The target is ribosomal RNA small subunit methyltransferase G from Myxococcota. The site is a largely helical, arginine-rich surface, and the binder is an antibody Fv.

Target sequence: MIAFDAERDAPALDRLAAARELELGEARAPLARFAALVSRWGQRTDLVAGPSVEALVEVLFLDAFALSPLVPEGAELIDVGAGAGAPTIPLALLRPDLRAELREPRRRRVAFMRTAVGALGLAERVRVREGRLADGEEGSFEVALSRATFAPEEWLRRGSALARRVILLLAREAPPERPGWAPIGEVRYAVPSSGAPRRAVAYEAR

Starting design: VH: DVQLVEPGAELVQPGASVKMSCKASGYTFTEDIMNWEKQRPGKGLEWIGNIYPKKNRINYDDKFKSKATLTIDTSSNTAYMQLSSLTSEDSAVYYCTRDDDDGILYWGQGTSVTVSS VL: DIVMTQSQKFMSTSVGDRVSITCKASQNVFPLLAWYQQKPGQSPKALIYLANYRHTGVPDRFTGSGSGTDFTLTISNVQSEDLADYFCLQDFGPKLTFGGGTKLEIK

Structure prediction before any mutation:
Amino acid sequence: MIAFDAERDAPALDRLAAARELELGEARAPLARFAALVSRWGQRTDLVAGPSVEALVEVLFLDAFALSPLVPEGAELIDVGAGAGAPTIPLALLRPDLRAELREPRRRRVAFMRTAVGALGLAERVRVREGRLADGEEGSFEVALSRATFAPEEWLRRGSALARRVILLLAREAPPERPGWAPIGEVRYAVPSSGAPRRAVAYEAR
Amino acid sequence: DVQLVEPGAELVQPGASVKMSCKASGYTFTEDIMNWEKQRPGKGLEWIGNIYPKKNRINYDDKFKSKATLTIDTSSNTAYMQLSSLTSEDSAVYYCTRDDDDGILYWGQGTSVTVSS
Amino acid sequence: DIVMTQSQKFMSTSVGDRVSITCKASQNVFPLLAWYQQKPGQSPKALIYLANYRHTGVPDRFTGSGSGTDFTLTISNVQSEDLADYFCLQDFGPKLTFGGGTKLEIK
């Protein structure tokens, strides 16, 4: 795991935000601290990996910056298989209007996310829940998202039982189809360091 | 039913090498880190290094980089540690430990290495 | 290196008592601390991980507490079979380091 220092390496965060014409404002410092926490814990905890400061910043923040327009004002989100808490913890830092539940079965990752939530002042609106999502589990969230946990078709199926809006984070996959659900919005973007295509797609029931 | 099976004892000559095994069962061997630890009487425990089969990575404490060599055989679910150029300082009990995502919860029985003086 | 200090090297207690064993880290290790019991001639056995989770099969009289740099293992209602060395481990890393141990004696 590459070392990330919040003061020294925050310019990499600035460059990513600038490339997306995004003003970080008061979120800049806590976003940089989140990356530093991921880096410190990543020495022995399998969270996320990047070969450079720029790659780490992209893995943690790019999707959150891109998907933010697809999330309604004041929304309550669920993130299934949250891992290190990206993209949802960064999104909550960018969007103080949001509330979120992070669902993760692995206790060490839960401990990391609870540490991050406490250290970054998110405890009032972001909750970490230990456990797997049961097959067929239902919920009443406004938005459901998941990164790198399910195949796209499976996530759309599971997410459709959890929330009114399901967000898929795709690389080269075609957006899946589900009877009774339609895409209602999309953001296309690329990973700056590699040019790799990405897209965030929001679905709702028709 | 996680088990880590180590041989009980090795008596060796100074300057020689010894290779000890740790046979794992009850979990998916390649998914978790295997650590090795040294315990001398009255000296406490020292981490030697680990091997992570899934990532093809081996790490050593600097003190042990020229002393210990860690290998695995995934076909037999066995981890190995070889100690070279043995001295009386290498007389100790050596443990293998399974390091899953929650931590180090399972210890081998230990291999007692005695280097004759 | 992260230094783990157990300031009490020996403790003496009686069956039925409550005893607390402390461990101090030289820097913040968050909740990434474990406790082990080692009886004479045996390998260590896990008691507590992630500071306060009890390993399977460990009696509920063993509890862990603390975070950051200061950690405590508490044994309530001490039993004669609790005669052992108790030591902590930080696994925040990258190098694992162990406390020096606390030997618990039962009168």
């Amino acid at each position: 795991m590459i070392a990330f220092d919040a003061e020294r390496d925050a310019p990499a965060l600035d460059r990513l935000a600038a490339a997306r014409e995004l003003e970080l404002g008061e979120a800049r410092a806590p976003l940089a601290r989140f990356a530093a926490l991921v880096s410190r814990w990543g020495q022995r905890t399998d969270l996320v990996a990047g070969p450079s400061v720029e790659a780490l910043v992209e893995v943690l923040f790019l999707d959150a910056f891109a998907l933010s327009p697809l999330v309604p004002e004041g929304a309550e989100l669920i993130d299934v298989g949250a891992g290190a808490g990206a993209p949802t913890i960064p999104l909550a830092l960018l969007r103080p209007d949001l509330r979120a539940e992070l669902r993760e079965p692995r206790r060490r990752r839960v401990a990391f996310m609870r540490t991050a939530v406490g250290a970054l002042g998110l405890a009032e609106r972001v909750r970490v829940r230990e456990g797997r999502l049961a097959d067929g589990e239902e919920g009443s969230f406004e938005v459901a998202l998941s990164r790198a946990t399910f195949a796209p078709e499976e996530w759309l199926r599971r997410g459709s039982a959890l929330a009114r809006r399901v967000i898929l984070l795709l690389a080269r996959e075609a957006p899946p189809e589900r009877p009774g659900w339609a895409p209602i919005g999309e953001v296309r973007y690329a990973v700056p360091s590699s040019g790799a295509p990405r897209r965030a797609v929001a679905y709702e029931a028709r | 039913d996680v088990q880590l099976v180590e041989p009980g004892a090795e008596l060796v000559q100074p300057g020689a090498s010894v290779k000890m095994s740790c046979k794992a069962s009850g979990y998916t061997f390649t998914e978790d880190i295997m650590n090795w630890e040294k315990q001398r009487p009255g000296k406490g425990l020292e981490w030697i290094g680990n091997i992570y089969p899934k990532k093809n990575r081996i790490n050593y404490d600097d003190k042990f980089k020229s002393k210990a060599t860690l290998t695995i055989d995934t076909s037999s679910n066995t981890a190995y540690m070889q100690l070279s150029s043995l001295t009386s300082e290498d007389s100790a009990v050596y443990y293998c430990t399974r390091d899953d995502d929650d931590g180090i919860l399972y210890w081998g029985q230990g291999t007692s290495v005695t280097v004759s003086s | 290196d992260i230094v783990m200090t157990q300031s009490q090297k020996f403790m003496s207690t009686s069956v039925g008592d409550r005893v607390s064993i402390t461990c101090k880290a030289s820097q913040n290790v968050f909740p990434l601390l474990a406790w082990y019991q080692q009886k004479p001639g045996q390998s260590p056995k896990a008691l507590i991980y992630l500071a306060n989770y009890r390993h399977t099969g460990v009696p509920d009289r063993f509890t862990g507490s603390g975070s950051g740099t200061d950690f405590t293992l508490t044994i309530s209602n001490v039993q004669s079979e609790d005669l052992a060395d108790y030591f902590c481990l930080q696994d925040f890393g990258p190098k694992l380091t162990f406390g020096g141990g606390t030997k618990l004696e039962i009168k």

The site includes Leu37, Arg40, Trp41, Gln43 and Arg44 in one helical stretch, and Arg107, Arg108 and Thr115 in another, with Arg106 in a loop and Glu130 on a strand. Binder residues are always marked heavy or light, and unmarked residues are the target's. Numbering is sequential along each chain. All structures and mutation effects come from computational prediction, not measurement.

## Step 1: light D91A

How does light D91A affect affinity for the target? Predicted affinity falls sharply, so the starting sequence remains the working design.

Light Asp91, in CDR-L3, forms a salt bridge and a backbone hydrogen bond with Arg108. Alanine only grazes Arg44 and Arg108. Heavy Asp99 picks up a salt bridge to Arg108, but this apparently cannot compensate.

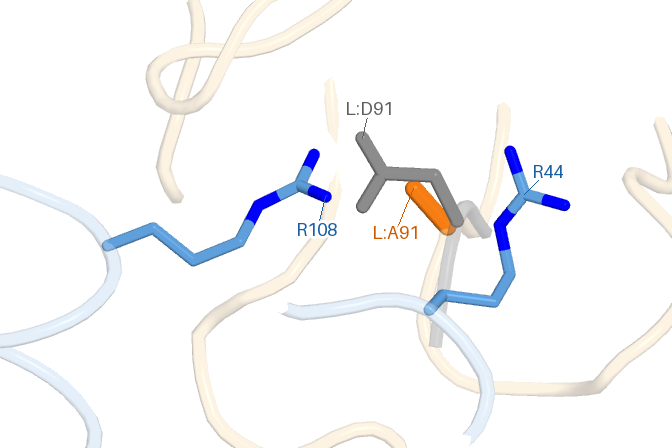
Light D91A near target Arg44 and Arg108, with the old side chain gray, the new one orange and target residues blue. Dashes in these pictures mark polar contacts in a single prediction; the discussion ignores those that don't recur across predictions.

## Step 2: heavy D32Y

Does heavy D32Y make this a weaker binder? No, it is predicted to be stronger, and the mutation is kept.

Neither side chain at this CDR-H1 position keeps in contact with the target, and heavy Asp101 stops packing against Arg106. The contacts do not explain the gain.

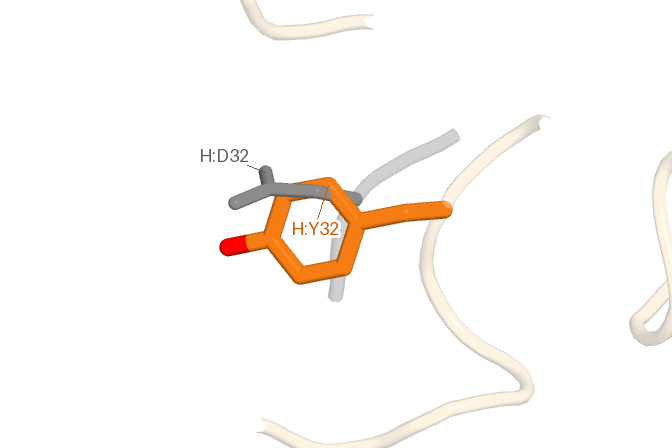
Heavy D32Y, with no target residue close enough to draw.

## Step 3: light F30D

Is binding lower or higher after light F30D? Much lower in the prediction, so phenylalanine stays.

Light Phe30, in CDR-L1, rests against Trp41 and Thr115, whereas aspartate scarcely reaches Trp41. Despite the site's many arginines, this spot seems to need nonpolar surface more than negative charge.

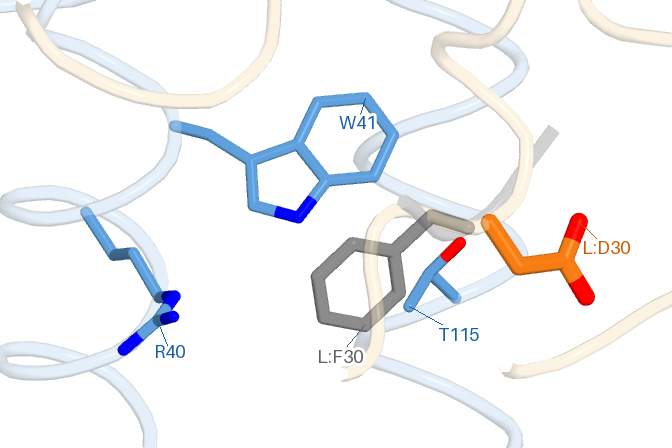
Light F30D with target Arg40, Trp41 and Thr115.

## Step 4: light Q27N/P31A/P94A

Does light Q27N/P31A/P94A make the association less stable? Yes, the modelled association weakens, and none of the three is kept.

In CDR-L1, light Asn27 loses the glutamine's faint contact with Arg40, and light Ala31 loses the proline's packing against Trp41. In CDR-L3, light Ala94 brushes Gln43 and Arg44 as proline did. Light Phe30 gains contact with Arg40. Reduced cover for Trp41, or looser loops without the prolines, could be responsible, but the effects cannot be separated.

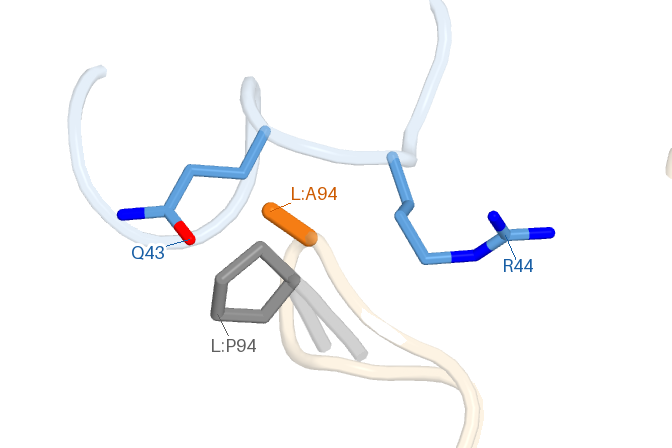
Light P94A beside target Gln43 and Arg44.

## Step 5: heavy D101W

What does heavy D101W do to affinity? Computed affinity decreases, and the mutation is dropped.

In the working design, heavy Asp101 of CDR-H3 forms a salt bridge with Arg106. Tryptophan lies against that arginine instead, while heavy Asp102 gains packing with Arg107 and a hydrogen bond to the Arg108 backbone. The bulky ring may suit this polar loop poorly despite the added contacts.

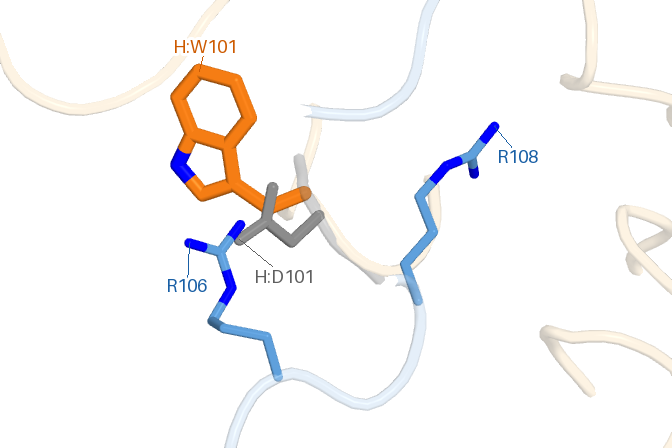
Heavy D101W with target Arg106 and Arg108.

## Step 6: light F92I

Might light F92I weaken binding? It is in fact predicted to strengthen it, and joins the working design.

At this CDR-L3 position, isoleucine sits against Arg40 and Trp41 just as phenylalanine does, and light Phe30 now also reaches Leu37. A smaller hydrophobic side chain may let the neighbouring loops settle more closely around Trp41.

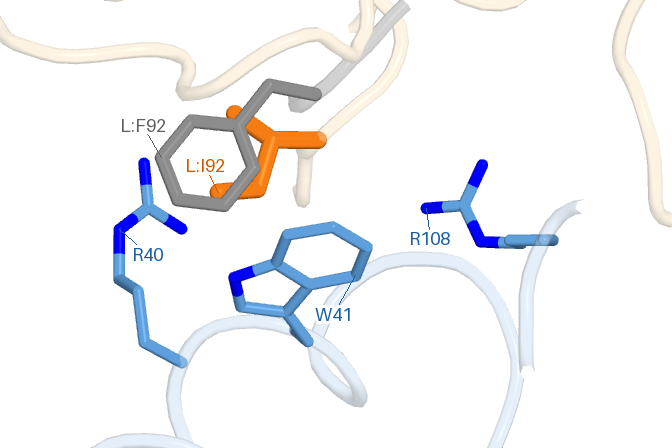
Light F92I with target Arg40, Trp41 and Arg108.

## Step 7: heavy D101E/D102N, light I92L

Is binding lower or higher after heavy D101E/D102N with light I92L? Predicted binding is higher, and all three carry forward.

Heavy Asp101, by now resting against Arg108, gives way to a longer glutamate that packs and forms a salt bridge with Arg106. Heavy Asn102 loses the aspartate's hydrogen bond to the Arg108 backbone. Light Leu92 preserves the packing with Arg40 and Trp41. No single mutation can be credited.

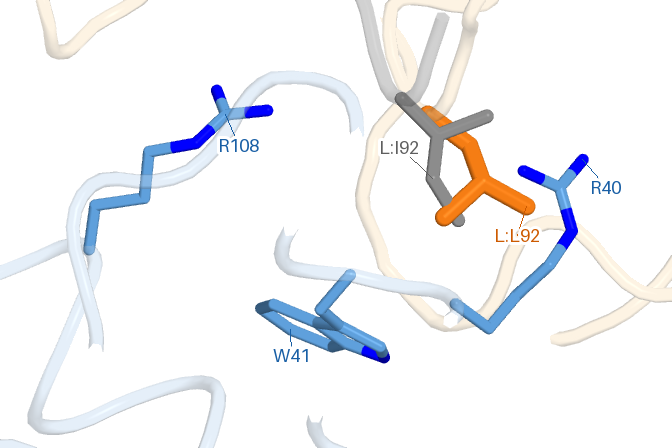
Light I92L with target Arg40, Trp41 and Arg108.

## Step 8: heavy E101D, light D91L/G93Q

Does heavy E101D with light D91L/G93Q destabilize the complex? Yes, it is predicted to be far less stable, and the set is discarded.

Light Leu91 lies against Arg44 but gives up the salt bridge and backbone hydrogen bond with Arg108. Light Gln93 loses the glycine's backbone hydrogen bond to Arg40. Heavy Asp101 pairs with Arg108 in place of Arg106. As in step 1, an acid elsewhere seems a poor substitute for light Asp91, though the other mutations may contribute.

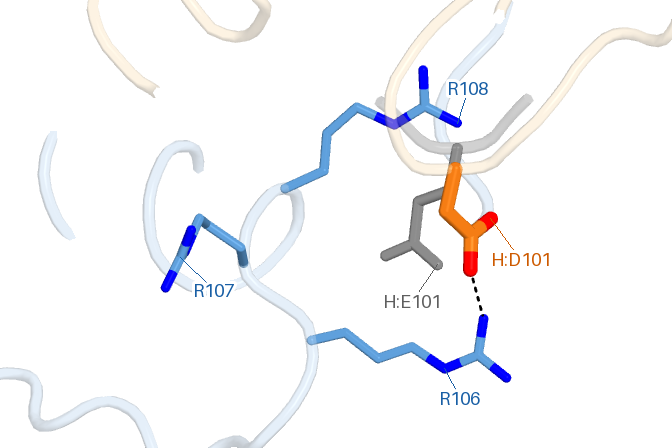
Heavy E101D with target Arg106, Arg107 and Arg108.

## Step 9: heavy E101K

How does affinity respond to heavy E101K? There is no discernible predicted effect, and glutamate stays.

Lysine loses the packing and salt bridge with Arg106 and only skims Arg108, while heavy Asn102 gains a hydrogen bond to the Arg108 backbone. Tolerance of a charge reversal suggests that the Arg106 bridge is dispensable or easily offset.

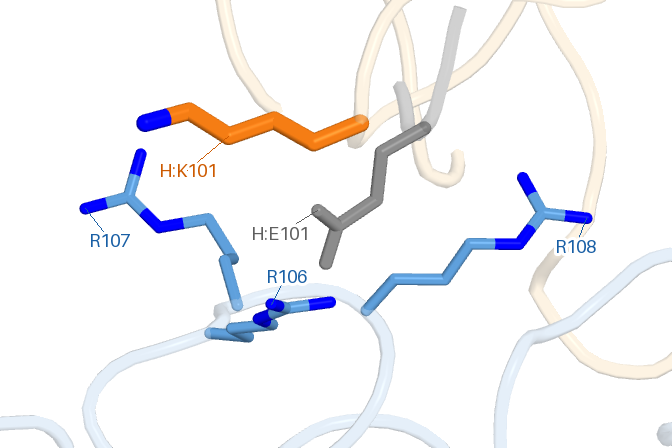
Heavy E101K with target Arg106, Arg107 and Arg108.

## Step 10: light Y49D

Would light Y49D make a weaker binder? Not weaker, just equivalent in the prediction, so the working design is unchanged.

Light Tyr49, a framework residue, packs against Arg107 and hydrogen-bonds to it. Aspartate forms a salt bridge with Arg108 instead. Heavy Asn102 and light Tyr53 gain interactions with Arg107, while light Asp91 loses its backbone hydrogen bond to Arg108 and light Pro94 its packing with Gln43. The gains and losses appear to cancel.

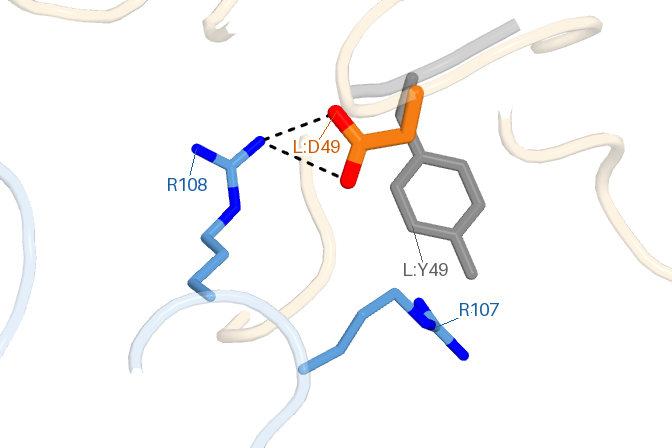
Light Y49D beside target Arg107 and Arg108.

## Step 11: light L32G/L50F/G93Q

Does binding go down or up with light L32G/L50F/G93Q? Predicted binding goes far down, and none is kept.

Beforehand, light Leu32 of CDR-L1 touches Trp41 and Arg108, light Leu50 of CDR-L2 touches Arg107 and Arg108, and light Gly93 hydrogen-bonds to Arg40. The variant cannot be placed reliably on the target, so its contacts are unknown. Removing one leucine side chain and enlarging the other plausibly spoils the fit around Arg108.

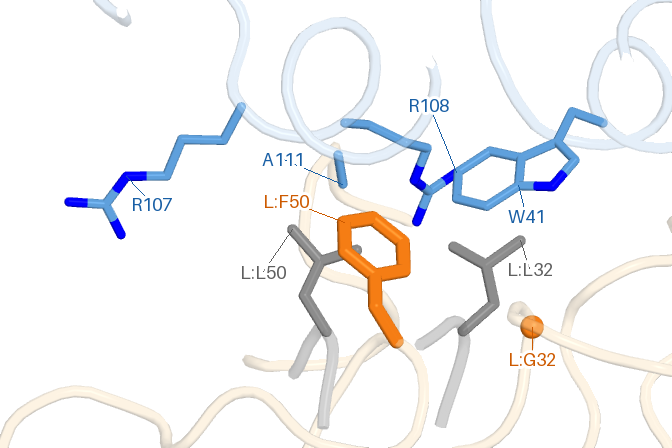
Light L32G/L50F with target Trp41, Arg107, Arg108 and Ala111.

## Step 12: light Y53Q

Is the association less stable with light Y53Q? No, computed stability is about the same, and tyrosine is retained.

Light Tyr53, in CDR-L2, leans on Arg107, whereas glutamine hydrogen-bonds to it. Either way of engaging this arginine seems adequate.

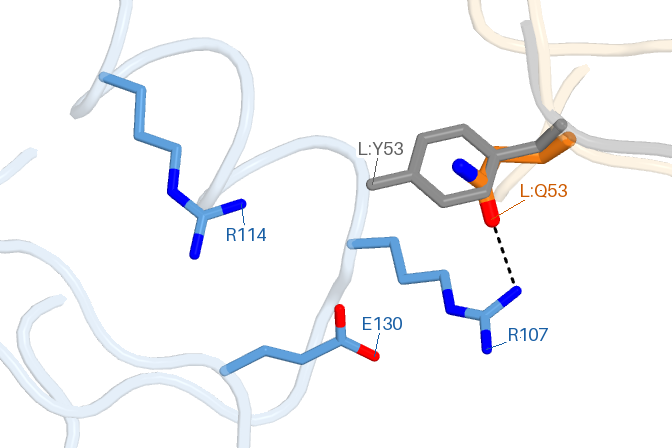
Light Y53Q with target Arg107, Arg114 and Glu130.

## Step 13: light L92R

What is the effect of light L92R on affinity? Predicted affinity drops steeply, so leucine stays.

Packing against Arg40 and Trp41 is replaced by a positive charge close to Arg40, and light Gly93 loses its backbone hydrogen bond to that residue. Repulsion and lost hydrophobic contact probably both contribute.

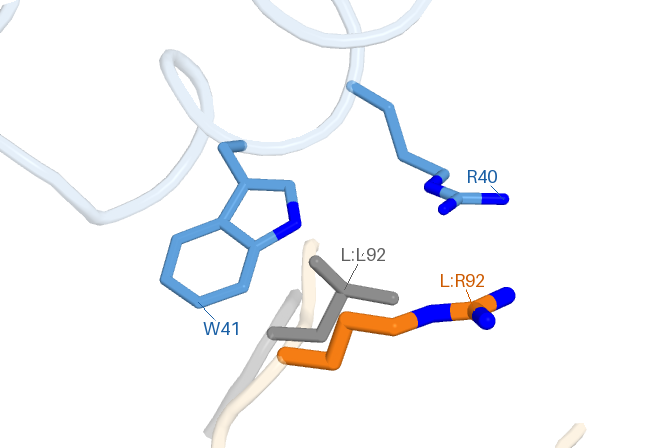
Light L92R beside target Arg40 and Trp41.

## Step 14: heavy E101D, light F30D/D91L

Does heavy E101D with light F30D/D91L give a weaker binder? Yes, it is expected to be far weaker, and the set is dropped.

Heavy Asp101 keeps the Arg106 salt bridge and adds a backbone hydrogen bond to Arg108. However, light Asp30 loses the ring's packing with Leu37, Trp41 and Thr115, and light Leu91 retains a backbone hydrogen bond to Arg108 but no salt bridge. These losses echo steps 1 and 3, making them the likely causes.

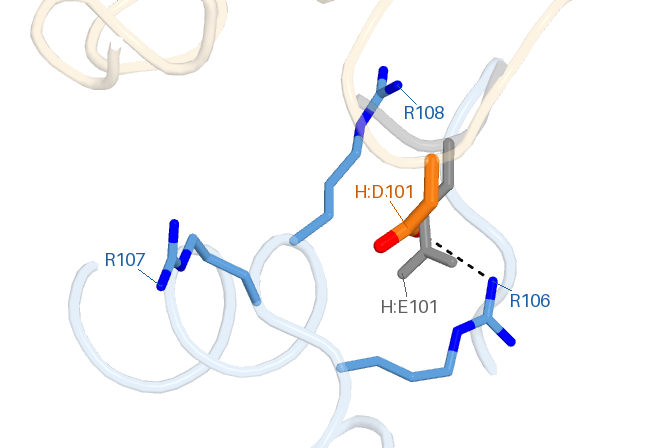
Heavy E101D near target Arg106, Arg107 and Arg108.

## Step 15: heavy D99R, light F30N/L92E

Is binding lower or higher after heavy D99R with light F30N/L92E? Modelled binding is much lower, and the working design stands.

No reliable arrangement emerges for this variant, so only the old contacts offer clues. Heavy Asp99 of CDR-H3 forms a salt bridge with Arg44, which an arginine could repel. Light Phe30 and light Leu92 both pack against Trp41, and both become polar. Each mutation's share is unknown.

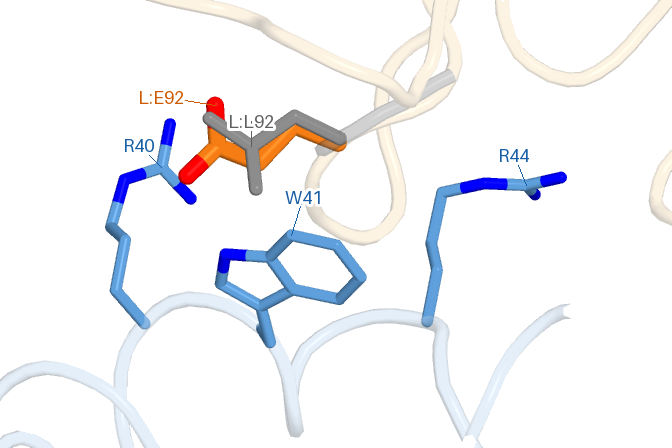
Light L92E with target Arg40, Trp41 and Arg44, the variant overlaid on the earlier design's pose.

## What this target wants

The best design is that of step 7, carrying heavy D32Y/D101E/D102N and light F92L. It is predicted to bind far better than the start, with a confidently modelled interface.

Final design: VH: DVQLVEPGAELVQPGASVKMSCKASGYTFTEYIMNWEKQRPGKGLEWIGNIYPKKNRINYDDKFKSKATLTIDTSSNTAYMQLSSLTSEDSAVYYCTRDDENGILYWGQGTSVTVSS VL: DIVMTQSQKFMSTSVGDRVSITCKASQNVFPLLAWYQQKPGQSPKALIYLANYRHTGVPDRFTGSGSGTDFTLTISNVQSEDLADYFCLQDLGPKLTFGGGTKLEIK

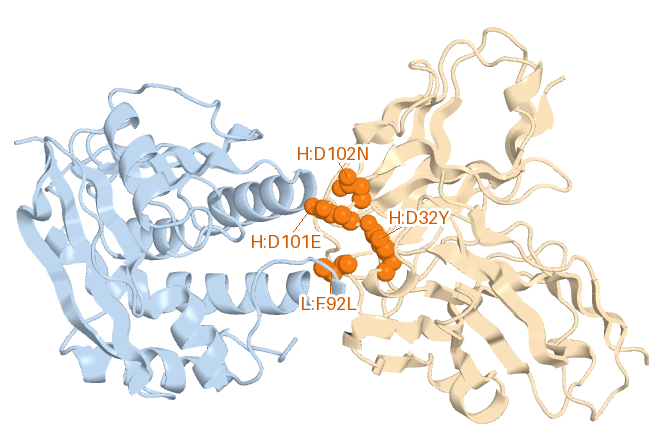
The final complex, with the target pale blue, the binder pale orange and side chains that differ from the start as orange spheres.

The predictions favor hydrophobic cover around Trp41, supplied by light Phe30 and by leucine or isoleucine at light 92. They also favor an acid at light 91, paired with Arg108. Light Pro31, light Leu32, light Leu50 and light Gly93 appear worth preserving, as does the heavy Asp99 bridge to Arg44, although these are tested only in combinations. Tyrosine is preferred to aspartate at heavy 32, for no evident contact reason.

There is more freedom around Arg106 and Arg107, where heavy 101 accepts lysine, light 49 aspartate and light 53 glutamine. The predictions argue against removing the charge at light 91, or placing aspartate at light 30, arginine at light 92 or tryptophan at heavy 101. Even on this arginine-rich surface, they favor well-placed acids beside nonpolar packing over simply adding negative charge.